# Mutating a nanobody against a DUF6516 family protein

The target is a DUF6516 family protein from Thermodesulfobacteriota, possibly a single domain of it.

Target sequence: MLIEEYFRHIGQTIEESCSIINSQLVNDKRSLYIGFIEGKLIFLNGSSLRFMEFVNLKAETKRYKYSYHYQDSDDKLVFRYDMAPHHQEVRTFPHHKHTATGDIIESTAPSLAEVLEEIEDFSE

Starting nanobody: EVQLVESGGGLVQAGESLRLSCAASGSIAMFGSIGWYRQPPGKQREGVAAINSRDRTSYAESVKGRFAISKANAKNTVYLQMNSLRPEDTAVYYCKVGIYFNSYWGQGTQVTVSS

Numbering is sequential along each chain, with no antibody scheme. All structures and outcomes here are computed predictions, untested by experiment.

The nanobody starts out gathered around the target's C18 loop. Binder S33 and Y37 hydrogen-bond to the C18 backbone, while A50 and K96 rest against that residue. In CDR2, N52, R54 and R56 meet an acidic helix carrying target E117, E120 and D121. In CDR3, F101 and S103 reach target Q12 and E15 on another helix.

## N52E and G98F

What happens with glutamate at CDR2 position 52 and phenylalanine at CDR3 position 98?

Result: The variant ranks far worse than the start and cannot be placed reliably. Binder N52 hydrogen-bonds to target E120, which glutamate could repel, and G98 lies near target E16 and C18, where a ring may not fit. Either mutation could be responsible.

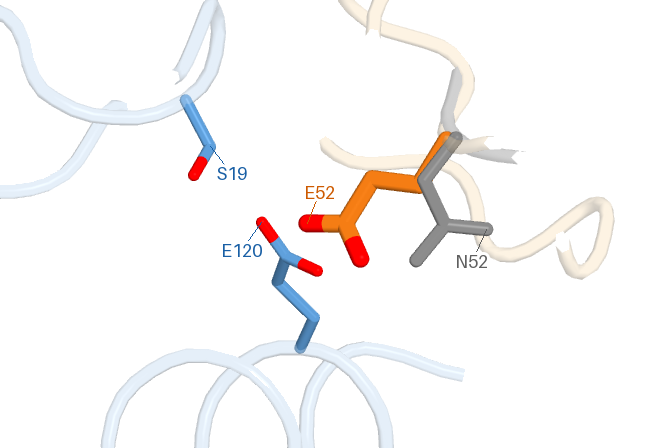
N52E near target S19 and E120, overlaid on the earlier pose, with old side chains gray, new ones orange and target residues blue. Here and below, any dashes link polar atoms that lie close in one sampled model; the text goes by what most predictions agree on, which may be fewer bonds.

## K96M

Can methionine stand in for lysine at the base of CDR3?

Result: Predicted affinity decreases sharply, and no dependable pose emerges. Binder K96 lies against target C18. Methionine is similar in length, so the missing charged amine may be what matters.

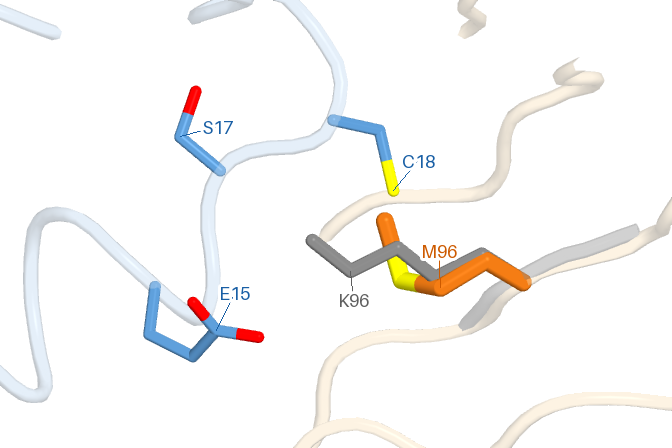
K96M overlaid on the earlier pose, with target E15, S17 and C18.

## F101R and S103V

How does CDR3 fare with arginine at 101 and valine at 103?

Result: Predicted binding is improved, and both mutations are carried forward. Binder R101 keeps phenylalanine's contact with target Q12, adds packing and a hydrogen bond with H9, and bonds through its backbone to E16. V103 trades serine's hydrogen bond to target E15 for packing, while binder R54 loses its salt bridge to E117. Arginine's long, polar reach may suit this helix, but neither mutation is tested alone.

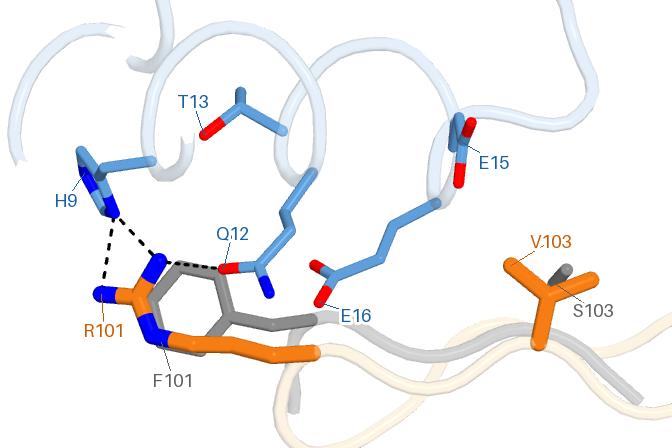
F101R and S103V with target H9, Q12, T13, E15 and E16.

## V103K

What does a positive charge do beside target E15?

Result: This variant ranks far worse than the best design so far. Binder V103 packs against E15, whereas lysine only grazes it and forms no salt bridge. Binder K96 also loses a hydrogen bond to the E15 backbone. A compact side chain seems to fit better here.

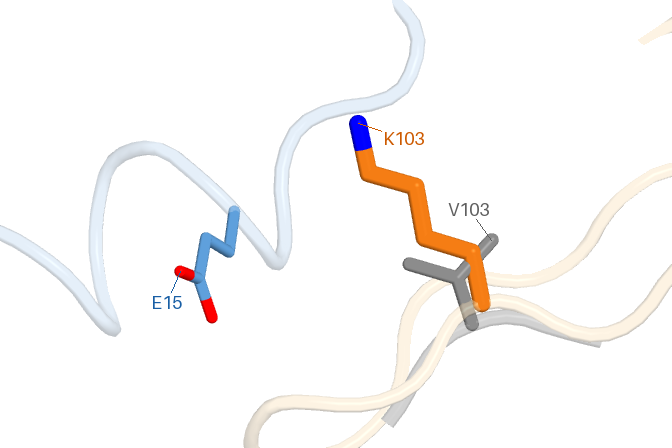
V103K beside target E15, with the old binder overlaid on the new pose.

## K96Y

How does an aromatic ring do at binder position 96?

Result: Predicted binding is greatly reduced, with no trustworthy pose. In the best design so far, K96 touches target C18 and hydrogen-bonds to the E15 backbone. Tyrosine, like methionine, lacks the amine, suggesting that this site favors a flexible, positive hydrogen-bond donor.

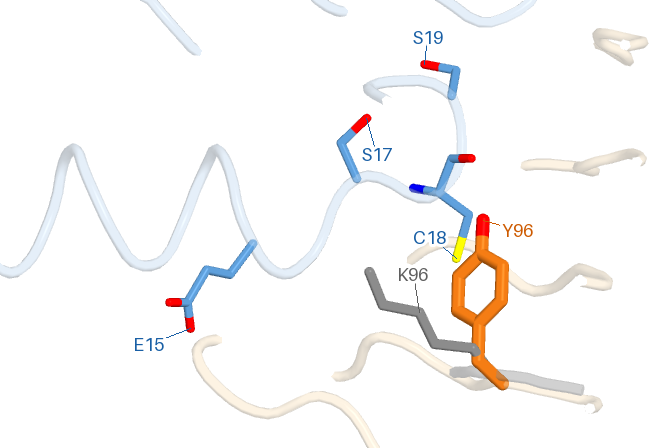
K96Y overlaid on the earlier pose, with target E15, S17, C18 and S19.

## T57L and R101Y

What follows from leucine at CDR2 position 57 and tyrosine at 101?

Result: Predicted affinity decreases. Binder T57 only skims target S123 and E124, while L57 makes a backbone hydrogen bond to E124. Y101 retains arginine's contacts with target Q12 and E16 but loses H9. That loss may contribute, though the two effects cannot be separated.

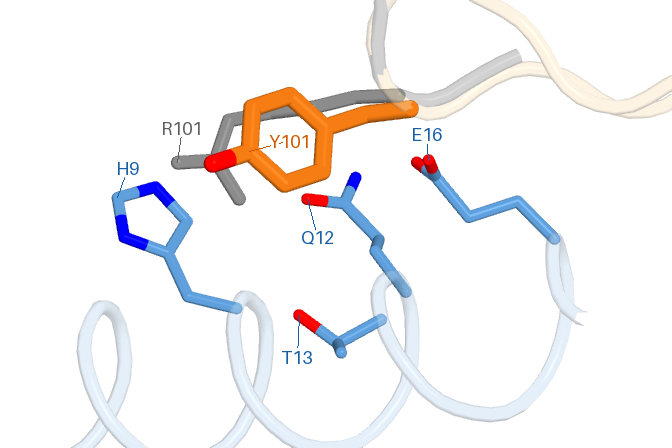
R101Y with target H9, Q12, T13 and E16.

## R54G

What if CDR2 position 54 has no side chain?

Result: The variant ranks worse. Binder R54 forms a salt bridge with target D121, whereas glycine holds no lasting contact. A new backbone hydrogen bond from binder T57 to target S123 apparently cannot compensate for the lost charge pairing.

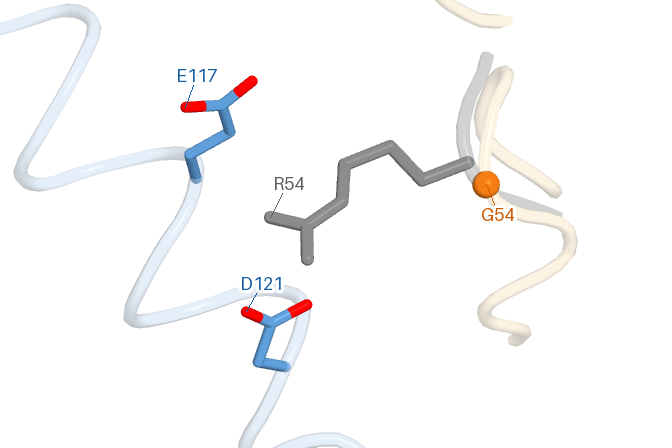
R54G with target E117 and D121.

## G35W

How does tryptophan fare in place of this CDR1 glycine?

Result: Predicted affinity decreases steeply, and the docking becomes uncertain. Binder G35 makes only glancing contact with target C18. Its lack of a side chain probably leaves room for the target loop, which tryptophan would crowd.

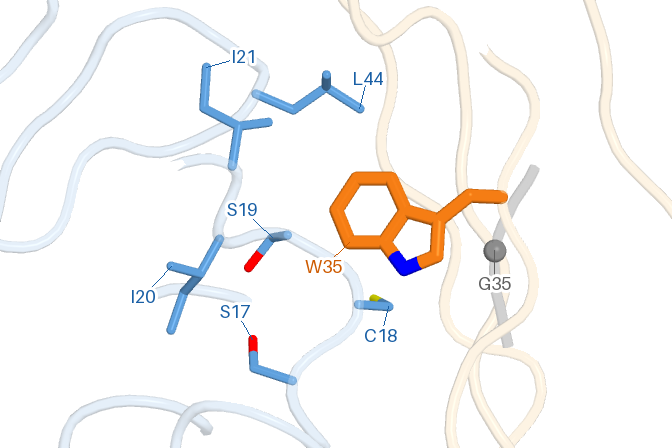
G35W with target S17, C18, S19, I20, I21 and L44.

## N102H

What does histidine do at CDR3 position 102?

Result: Predicted binding is essentially unchanged, and the mutation is not kept. Both side chains merely brush target E16, suggesting a peripheral position. A new hydrogen bond between the backbones of binder T57 and target E124 brings no evident benefit.

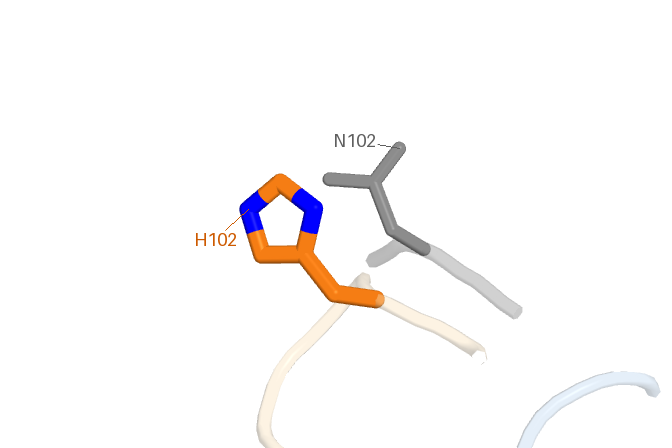
N102H, with no target residue near enough to be drawn.

## S58M

What comes of a longer, nonpolar side chain at CDR2 position 58?

Result: Predicted affinity increases greatly, making this the best design so far. Binder S58 hardly reaches target S19, L44 and S123, while methionine packs against S19, F43, L44 and N45. Its flexible chain probably fills a partly hydrophobic space that serine leaves open. Binder R54 also regains its salt bridge to target E117.

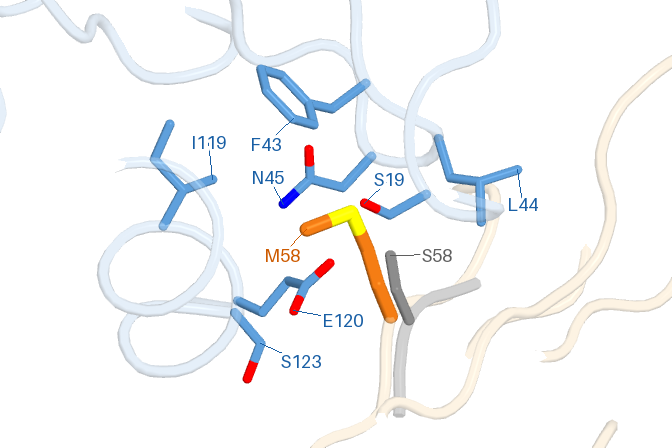
S58M with target S19, F43, L44, N45, I119, E120 and S123.

## S33L and N102K

How do leucine at CDR1 position 33 and lysine at 102 fare together?

Result: The pair ranks far worse. Binder L33 extends its packing to target S19 and E120 but lacks serine's hydrogen bond to the C18 backbone. Binder N52 switches its hydrogen bond from target E120 to D121, and R56 loses its salt bridge to D121. K102 stays marginal, like asparagine, so leucine is the likelier, though unproven, cause.

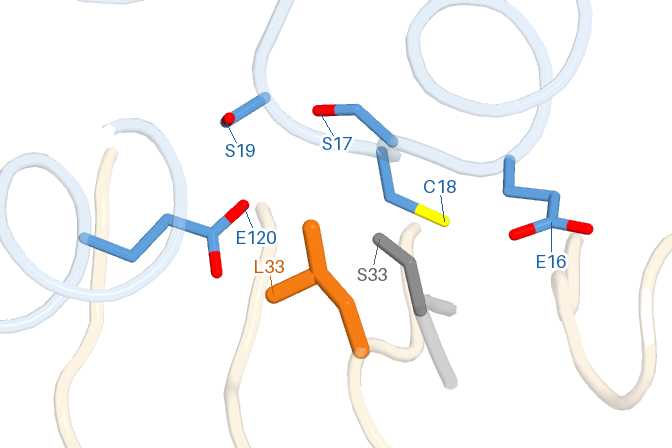
S33L with target E16, S17, C18, S19 and E120.

## I34L and N52S

What is the effect of leucine at CDR1 position 34 with serine at 52?

Result: The variant ranks better, and both mutations stay. Binder L34 is as marginal to target C18 as isoleucine, and S52 keeps asparagine's hydrogen bond and packing with E120. Binder R54 moves a salt bridge from target E117 to E120, and R56 shifts its packing from D121 to E120. The smaller serine may let the arginines approach, but neither mutation can be credited alone.

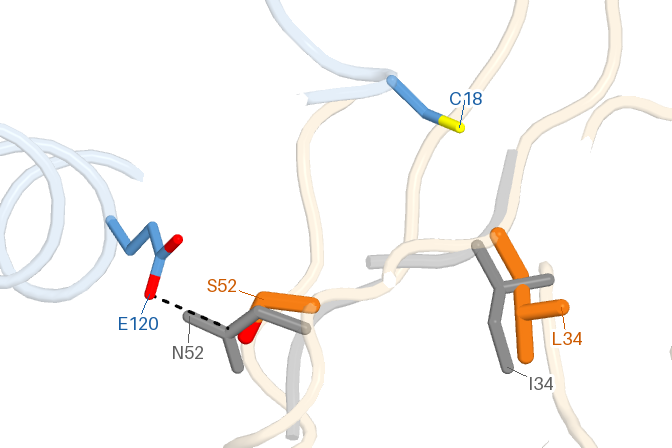
N52S and I34L with target C18 and E120.

## S33L and Y59H

What if leucine at 33 comes with histidine at CDR2 position 59?

Result: Predicted binding is strongly reduced. Binder L33 again gives up the hydrogen bond to target C18 and reaches E120, while S52 loses hold of E120. H59, like tyrosine, scarcely meets target L44 and N45. The recurring pattern suggests that leucine disturbs its CDR2 neighbors.

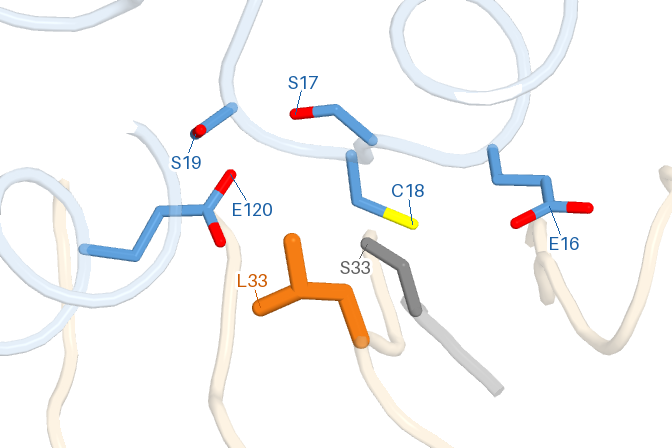
S33L with target E16, S17, C18, S19 and E120.

## S33Q

How does a longer polar side chain do at binder position 33?

Result: Predicted affinity decreases. Glutamine preserves serine's hydrogen bond and packing with target C18 and adds bonds to the S19 backbone and E120, while binder R54 stops packing on E117. The contacts do not readily explain the decline, though size may matter here as well as hydrogen bonding.

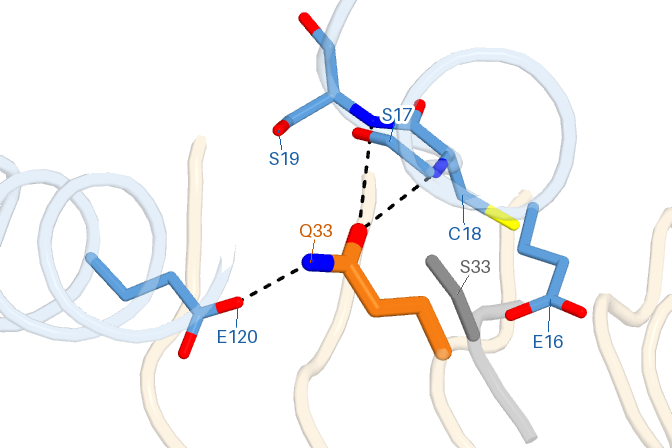
S33Q with target E16, S17, C18, S19 and E120.

## G35F and R101N

What do phenylalanine at 35 and asparagine at 101 do together?

Result: This variant ranks far worse. Binder F35 packs on target C18 and S19, which glycine cannot, but Y37 loses its hydrogen bond to C18, and K96 and V103 lose their packing. N101 drops arginine's backbone bond to target E16 and only brushes Q12. Crowding at 35 would fit the tryptophan result, although both mutations may contribute.

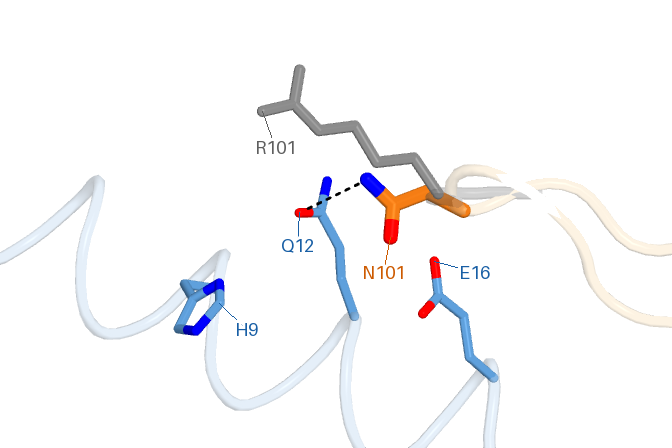
R101N with target H9, Q12 and E16.

## S33K and L34I

What happens with lysine at 33 and a return to isoleucine at 34?

Result: Predicted binding is reduced. Binder K33 gives up serine's contacts with target C18 for salt bridges to E117 and E120, while S52 loses its hydrogen bond to E120 and R54 loses E117. Lysine may compete with CDR2 for these partners. Position 34 remains marginal to C18, but its reversion could also count.

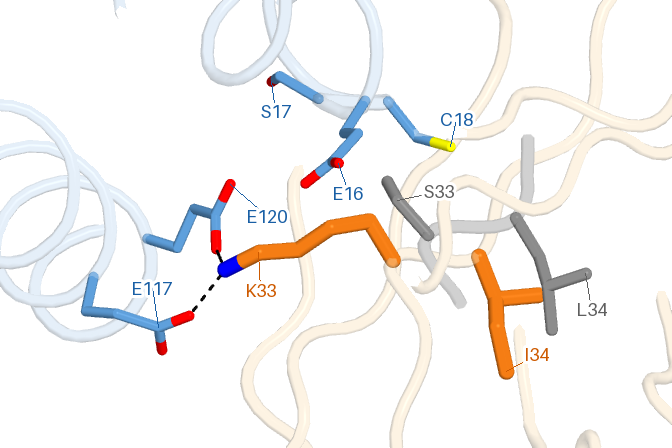
S33K and L34I with target E16, S17, C18, E117 and E120.

## S52L and T57F

How does CDR2 respond to two larger hydrophobic residues?

Result: Predicted affinity decreases markedly. Binder L52 packs on target S19 and E120 but cannot make serine's hydrogen bond, and R54 swaps its salt bridge from E120 to E117. F57 keeps a backbone bond to target E124, losing threonine's side-chain bond to it and the backbone link to S123. This acidic surface seems to prefer polar partners, though the blame cannot be divided.

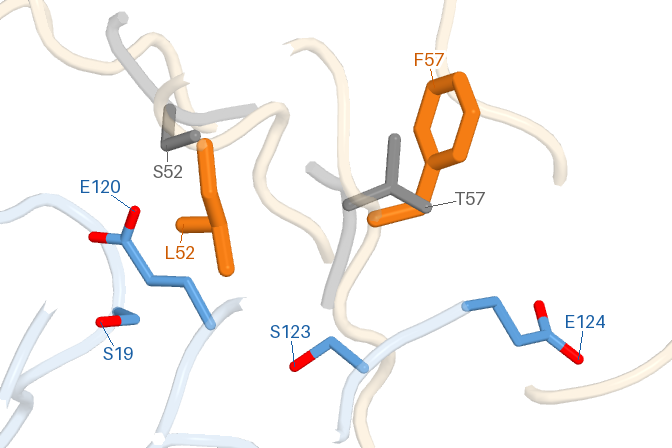
S52L and T57F with target S19, E120, S123 and E124.

## R56D and Y59F

What follows from aspartate at CDR2 position 56 and phenylalanine at 59?

Result: The variant ranks worse. Binder R56 forms a salt bridge with target D121, whereas D56 puts a like charge beside it, and S52 loses contact with E120. F59 remains as marginal to target L44 and N45 as tyrosine, so the charge reversal is the more plausible cause.

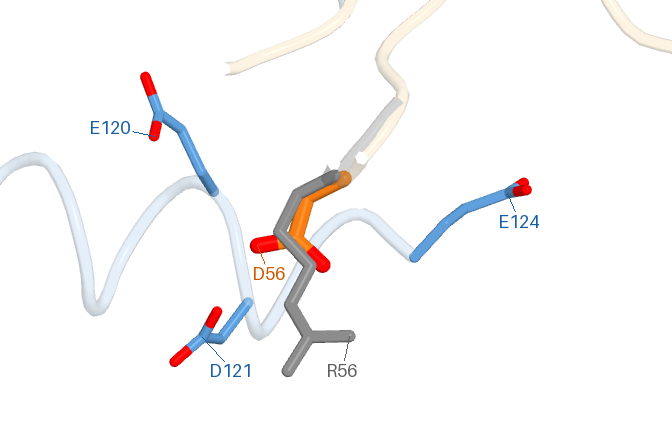
R56D with target E120, D121 and E124.

## The final design

The best design overall carries I34L, N52S, S58M, F101R and S103V. It ranks far better than the start, and its interface is predicted with confidence.

Final sequence: EVQLVESGGGLVQAGESLRLSCAASGSIAMFGSLGWYRQPPGKQREGVAAISSRDRTMYAESVKGRFAISKANAKNTVYLQMNSLRPEDTAVYYCKVGIYRNVYWGQGTQVTVSS

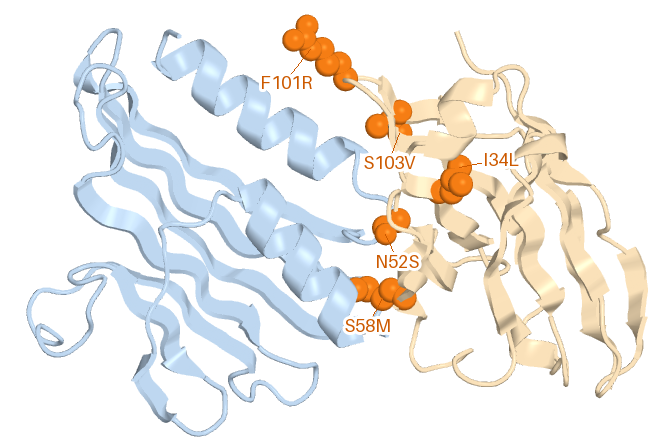
The final complex, with the target pale blue, the binder pale orange and side chains that differ from the start as orange spheres.

## What does this target want from a binder?

Around the target's C18 loop, the predictions favor a small polar residue at binder position 33, glycine at 35 and lysine at 96, with Y37 bonding to the loop backbone and A50 packed against it.

Along the target's acidic stretch from E117 to E124, they favor arginines at binder 54 and 56 and small hydrogen-bonding residues at 52 and 57. Nearby, methionine at 58 packs against target F43 and L44 and gives the clearest predicted gain from a single mutation. At the target's Q12 and E15 helix, binder R101 and V103 are favored as a pair.

The predictions argue against bulk at binder 33 and 35, replacing K96 or R54, lysine at 103, and negative charge facing the acidic helix. Extra contacts are not enough when they come at the expense of those a neighbor already makes.